Designing a minibinder against a DUF1937 protein

The target was a DUF1937 domain-containing protein from an unclassified member of the Lentisphaerota, possibly a single domain of it. Its site combined two short, largely helical stretches with adjoining loop residues.

Target sequence: MIYLASPYSDPDLMVRQQRFLMVCREAANLMRQGEMVYSPIAHGHCISRCGLPFDADYWDAHSRLMLARCESLAVVRLPGWETSVGVQREIEMAKTMGIPIRHVAPRENAPAGAEA

Starting binder, 89 residues: SVRRRFLRHARQAVRDVKDPLKALILIQVLIDQVAIFVNTPDNPDAQAQAQQDAKDVARKHGGSADGVDDLFDFAEEHMDDVIRIVALL

Computed backbone of the complex, before any changes:
Amino acid sequence: MIYLASPYSDPDLMVRQQRFLMVCREAANLMRQGEMVYSPIAHGHCISRCGLPFDADYWDAHSRLMLARCESLAVVRLPGWETSVGVQREIEMAKTMGIPIRHVAPRENAPAGAEA
Amino acid sequence: SVRRRFLRHARQAVRDVKDPLKALILIQVLIDQVAIFVNTPDNPDAQAQAQQDAKDVARKHGGSADGVDDLFDFAEEHMDDVIRIVALL
Repeated sequence: MIYLASPYSDPDLMVRQQRFLMVCREAANLMRQGEMVYSPIAHGHCISRCGLPFDADYWDAHSRLMLARCESLAVVRLPGWETSVGVQREIEMAKTMGIPIRHVAPRENAPAGAEA
Repeated sequence: SVRRRFLRHARQAVRDVKDPLKALILIQVLIDQVAIFVNTPDNPDAQAQAQQDAKDVARKHGGSADGVDDLFDFAEEHMDDVIRIVALL
């Protein structure tokens, strides 16, 4: 299973919503290729609708547990990934655990005919 | 019905948003904050934060903070129905 790291937190909730949707698309693209993917954002975003905090400190223990069970950390290069505190935390966790780190380019939109 | 009235309040909160795609996404963000509000009846601070966050994002993107207050007032008045409605959205 791979841990898919992506940017999320922003004071603008529209940015958070867009980041959630973008990583879900990237996770689905990897899963169609046969990879087993865990995204902490895809997991936590909908659960937080039930009244849980969105901040990294609250989710840190869940993320550490899931990452420890993954064979690699994949950082998807979605806009904002370079400066994301959450992504930086996950990179440092993976280094401490000795888990391999790689980068993934986001899937560009294909022309409608190319998907048929 | 309560569902139609709820959705009317959500649409009114974003009625002045010029980009139709942005308006649709903003409605979902507002509904997510209502979901937090109705799912935390025992936490007034979380409820207040959800409503304030909804007003802040609406103001930032051309929506109506007063419309958001009307939406949250409706949700509070019809809490049990709105819990069921937001579970579908």

On the target, one stretch comprised D12, L13, M14, R16, Q17 and Q18, and the other H45, C46, R49, C50, G51 and F54. All structures and outcomes here were computed, and none was measured in an assay. Each trial mutated the binder and was compared with the parent, the best design up to that point.

1. I25L, in helix 2, was predicted to strengthen binding. Leucine lay against target M14 and Q17, as isoleucine had, while binder V57 lost contact with M14. The contacts did not explain the gain, though leucine generally suits a helix better than the β-branched isoleucine. This variant became the parent.

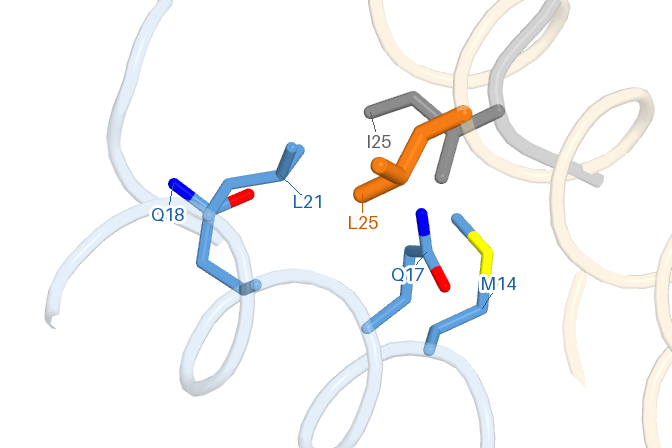
I25L beside target M14, Q17, Q18 and L21, with the old side chain gray, the new one orange and target residues blue. Throughout, dashed lines are the polar contacts of just the one model drawn; the discussion ignores those that don't recur across predictions.

2. A35G, T40N and M79Q together left predicted affinity about the same. Removing the methyl group at 35 loosened its contact with target R49, while N40, in a loop, hydrogen-bonded to the backbone of target G51. Position 79 stayed off the interface. Binder N39 lost its hydrogen bond to the R49 backbone, so gains and losses may have cancelled. The parent was kept.

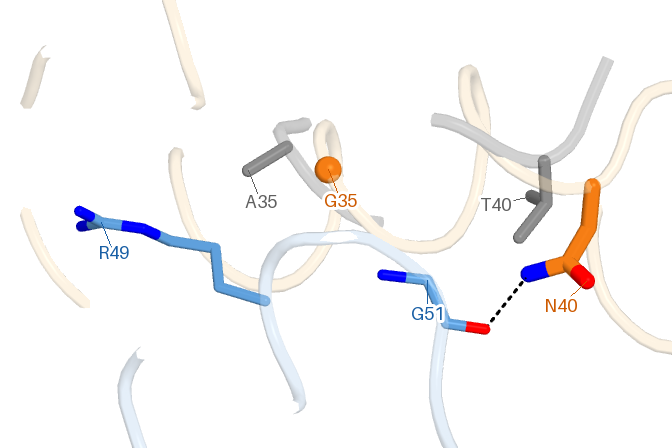
T40N and A35G with target R49 and G51.

3. With I31W and T40D, predicted affinity was lower. Tryptophan in helix 2 only grazed target R49, like the isoleucine before it. Aspartate gave up threonine's contact with target G51, and the backbone of binder V86 lost its hydrogen bond to R49. Either the added bulk or the new charge could have been responsible, and both were dropped.

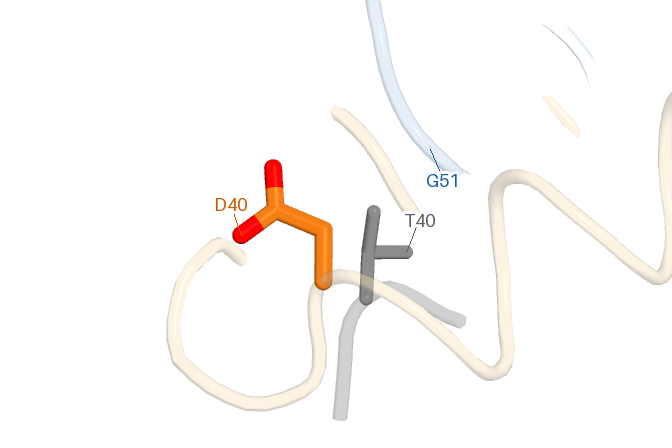
T40D near target G51.

4. L26S, I36L and V57D were predicted to weaken binding greatly. The variant could not be placed reliably on the target. In the parent, binder L26, I36 and V57 had rested against target M14, F54 and L13, respectively. Putting a polar and a charged group against greasy side chains was a plausible cause, although the change of shape at 36 could also have mattered. None was retained.

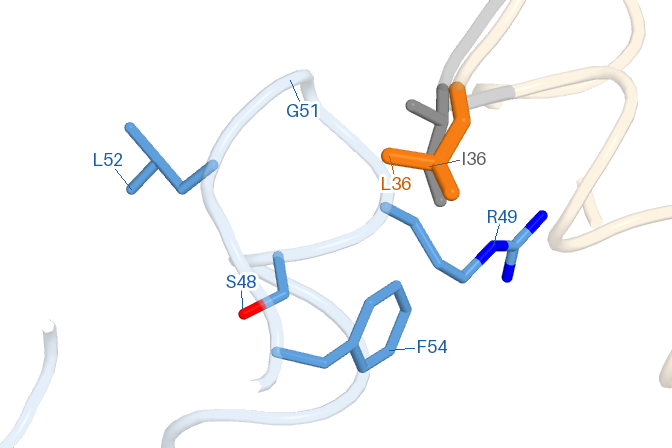
I36L among target S48, R49, G51, L52 and F54.

5. V17I made no appreciable difference to predicted affinity. Neither residue at this loop position made lasting contact with the target, so the extra carbon had no evident partner there. The parent stood.

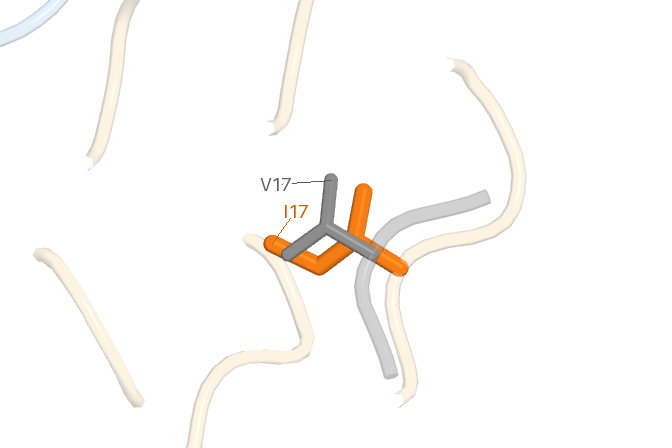
V17I, with no target residue close enough to be drawn.

6. For T40N alone, the predicted effect was neutral. Asparagine only brushed target G51, which threonine had contacted more fully, and binder V57 regained contact with target M14. The hydrogen bond to G51 from trial 2 did not reappear, suggesting that it was not a dependable feature. The mutation was set aside.

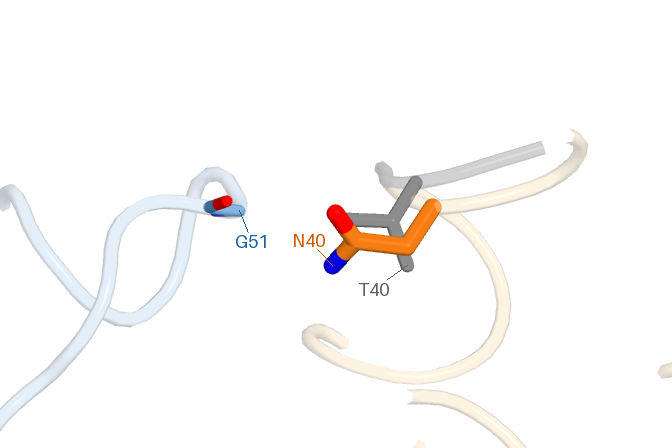
T40N next to target G51.

7. F6L, V17I and L21A improved the modelled interface. These positions, in helix 1, a loop and helix 2, had no persistent target contacts before or after. An indirect effect on the binder's own packing was possible, but the contacts offered no explanation. V17I alone had been neutral, which pointed toward the other mutations or the combination. All three were carried forward.

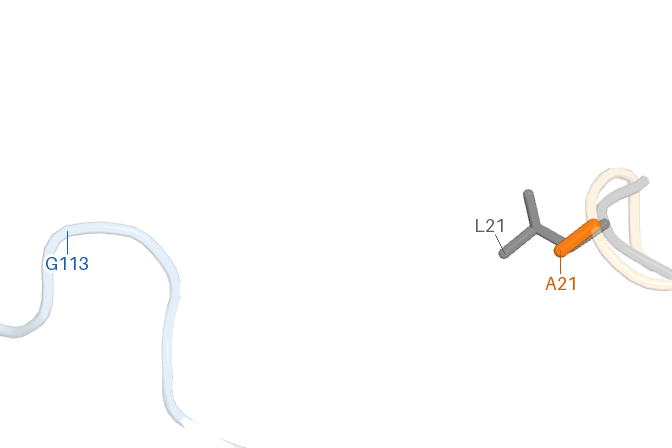
Binder mutation L21A with target G113.

8. The predicted effect of L25R, N39R and K60Q was strongly negative. No dependable binding geometry emerged. Binder L25 had nestled against target M14, Q17 and Q18, N39 had hydrogen-bonded to the backbone of target R49, and K60 in helix 3 had formed a salt bridge with target D12. The mutations put charge into a packing position, brought arginine close to another arginine and neutralized a paired lysine. Any of these could have hurt, and the variant was discarded.

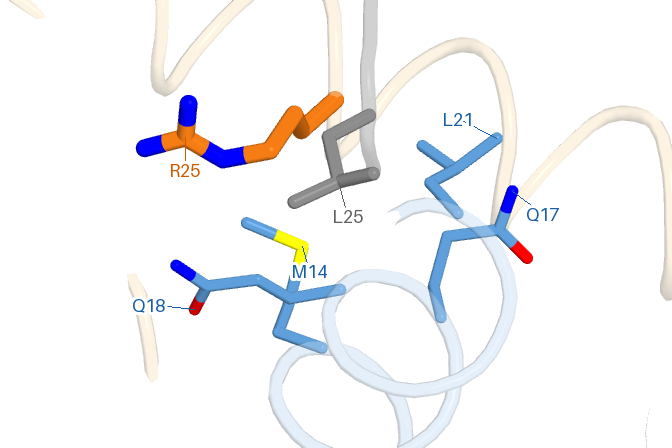
L25R facing target M14, Q17, Q18 and L21.

9. D32Y, I36N and N39W, all in helix 2, lowered predicted affinity sharply. The model again settled on no trustworthy complex. Binder D32 had hydrogen-bonded to target H45 and paired with the positive charge of target R49, a pairing that tyrosine could not supply. Asparagine was a polar replacement for I36 against target F54, and tryptophan was far bulkier than N39 beside target R49 and C50. Their separate costs were unknown, and the parent remained.

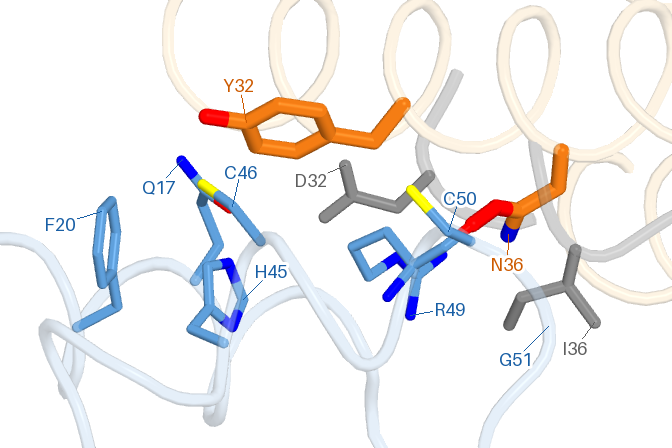
D32Y and I36N with target Q17, F20, H45, C46, R49, C50 and G51.

10. With L25K and Q28A, the modelled interface deteriorated markedly. Lysine kept contact with target M14 but lost target Q17 and Q18. Alanine, one turn along helix 2, could not make glutamine's hydrogen bond to Q17. As in trial 8, a positive charge at 25 accompanied a large predicted loss, though it was never tested alone. Neither mutation was kept.

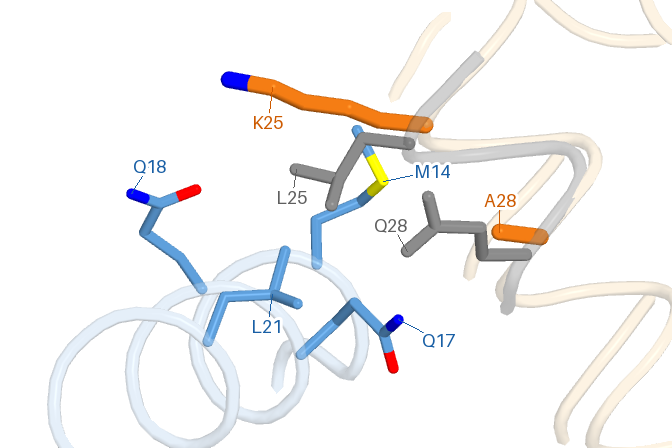
L25K and Q28A beside target M14, Q17, Q18 and L21.

11. Predicted affinity was higher with T40N and I83A. N40 lost threonine's contact with target G51, and position 83 in helix 5 stayed clear of the target. Elsewhere, binder Q28 exchanged its hydrogen bond to target Q17 for hydrogen bonds to target R49, through both side chain and backbone, while still leaning on Q17. Binder D32 packed less against R49, and N39 left target C50. Since T40N had been neutral in an earlier parent, I83A or the pairing may have encouraged this rearrangement. The double mutant became the parent.

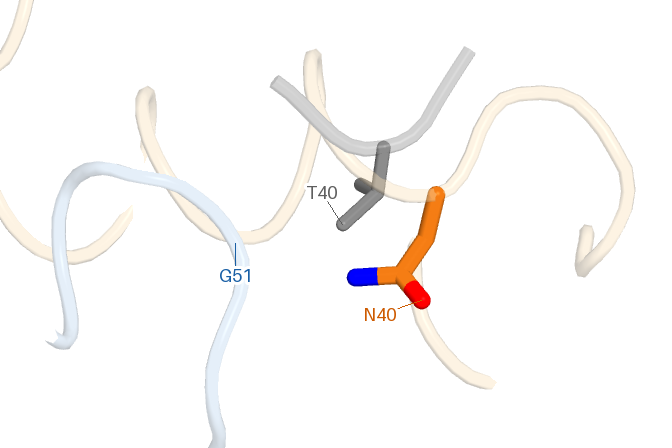
T40N in the vicinity of target G51.

12. D32W was predicted to weaken binding. The large ring reached target L13, R16, H45 and R49, but aspartate's salt bridge to R49 and hydrogen bond to H45 disappeared. Binder Q28 and I31 also let go of R49. This single mutation suggested that broader packing could not replace a well-placed carboxylate, and D32 was retained.

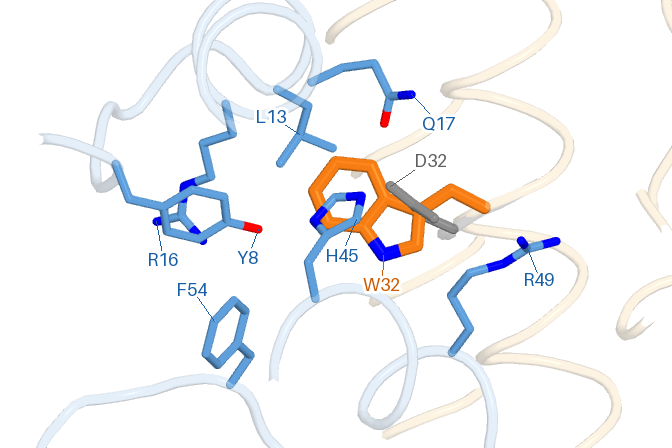
D32W among target Y8, L13, R16, Q17, H45, R49 and F54.

13. A87L and L89A, near the binder's C-terminus, had a negative predicted effect. Leucine at 87 made firmer contact with target C50 than alanine had, while position 89 remained at the fringe of target R49. Binder Q28 switched its hydrogen bonding from R49 back to target Q17, and I31 lost contact with R49. The new hydrophobic contact apparently did not compensate, so the parent was unchanged.

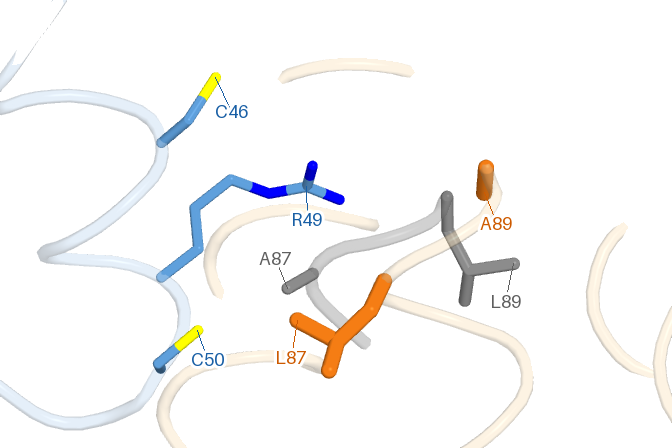
A87L and L89A with target C46, R49 and C50.

14. Predicted affinity fell steeply with D32V and H61R. Valine touched target R49 and F54 but could form neither the salt bridge to R49 nor the hydrogen bond to target H45. Arginine in helix 3 replaced histidine's hydrogen bond to target D12 with a salt bridge and stayed against target M14. Binder Q28 and I31 again lost R49. A new charge pair at D12 was not enough to offset these changes, and both mutations were dropped.

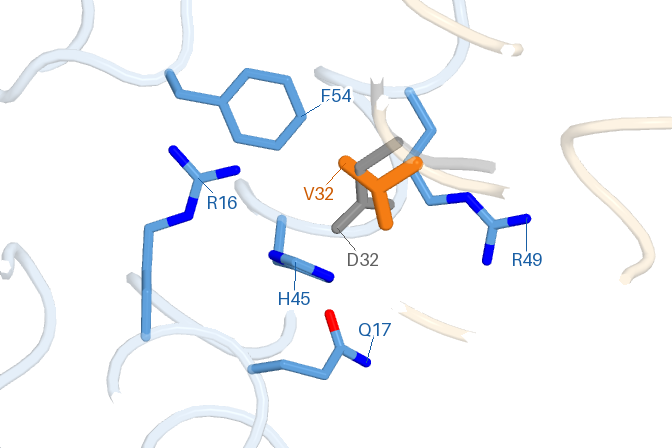
D32V with target R16, Q17, H45, R49 and F54.

15. L25F, V86Q and A87W made the modelled interface deteriorate severely. Phenylalanine kept leucine's partners and also reached target L21. In helix 5, however, position 86 lost its backbone hydrogen bond to target R49, and W87 merely skimmed that residue. Binder Q28 lost its contacts with target Q17 and R49. Glutamine has the same backbone groups as valine, so the larger side chains may have shifted the helices. The variant was not adopted.

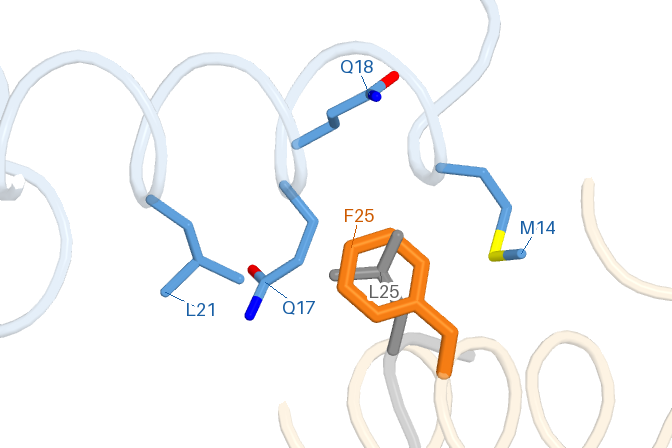
L25F against target M14, Q17, Q18 and L21.

16. D32G and K60R gave lower predicted affinity. Arginine preserved lysine's salt bridge to target D12, whereas glycine gave up aspartate's interactions with target H45, R49 and F54. Binder Q28 and I31 lost R49 as well. Glycine, which also tends to destabilize helices, was the likelier cause, though the pair was not separated. The parent was kept.

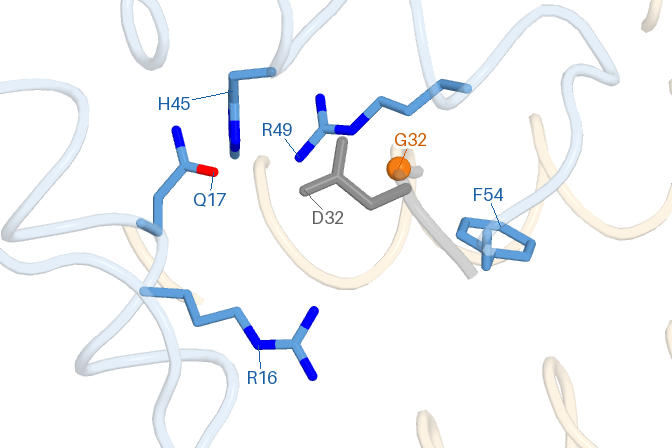
D32G near target R16, Q17, H45, R49 and F54.

17. For Q28L, the predicted effect was negative. Leucine still lay against target Q17, but the hydrogen bonds to target R49 vanished, including the one from the binder's backbone. Binder I31 lost R49 and D32 lost target F54. Glutamine's amide therefore seemed to contribute something that a hydrocarbon of similar size could not, and Q28 stayed.

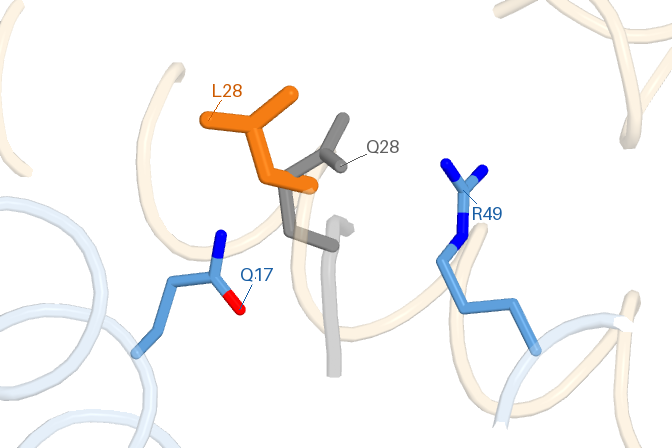
Q28L with target Q17 and R49.

18. D32R and V57W were predicted to weaken binding drastically. The variant had no credible placement on the target. Arginine reversed the charge that had paired with target R49, and tryptophan added bulk where valine had sat just at the edge of target D12, L13 and M14. Repulsion and crowding were both plausible, and neither mutation was kept.

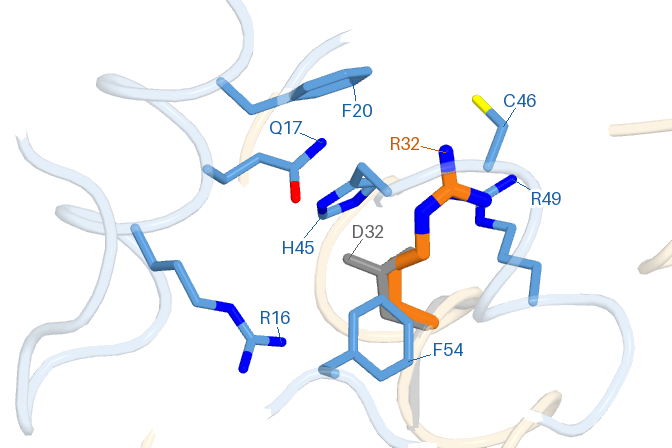
D32R, laid onto the parent's pose, with target R16, Q17, F20, H45, C46, R49 and F54.

The best design overall came from trial 11 and carried F6L, V17I, L21A, I25L, T40N and I83A. Its predicted affinity was far higher than that of the starting binder, and its interface was modelled with confidence.

Final sequence: SVRRRLLRHARQAVRDIKDPAKALLLIQVLIDQVAIFVNNPDNPDAQAQAQQDAKDVARKHGGSADGVDDLFDFAEEHMDDVARIVALL

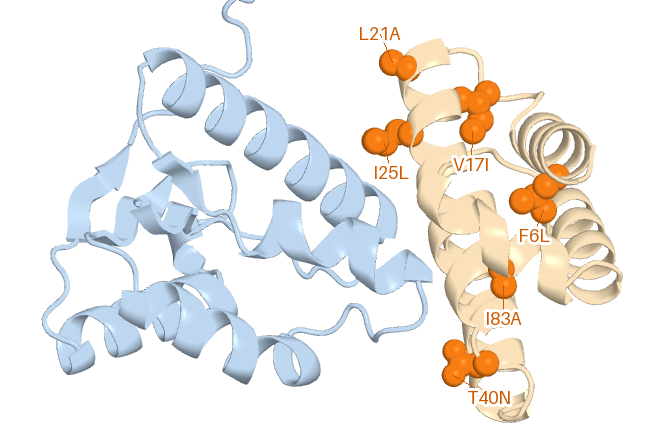
The final complex, with the target pale blue, the binder pale orange and side chains that differ from the start shown as orange spheres.

The predictions favored a binder whose helix 2 carried most of the interface. Its hydrophobic positions were L25, L26 and V29 against target M14, and I36 against target F54, with V29 and Q33 covering target L13. Around target R49, the models preferred a carboxylate at 32, which also bonded to target H45, and a glutamine at 28. Binder I31 and A35 flanked that arginine, while the N39 side chain and V86 backbone supplied further hydrogen bonds. Positive K60 and hydrogen-bonding H61 met target D12. Only the preferences at 25, 28 and 32 had support from single mutations; the other roles were inferred from contacts and combined changes.

The predictions argued against replacing D32 or making position 28 hydrophobic. More tentatively, they disfavored positive charge at 25, polar residues at 26 and 36, charge or bulk at 57, and larger side chains at 86 and 87. Extra contacts tended not to pay when the hydrogen bonds to target R49 were lost.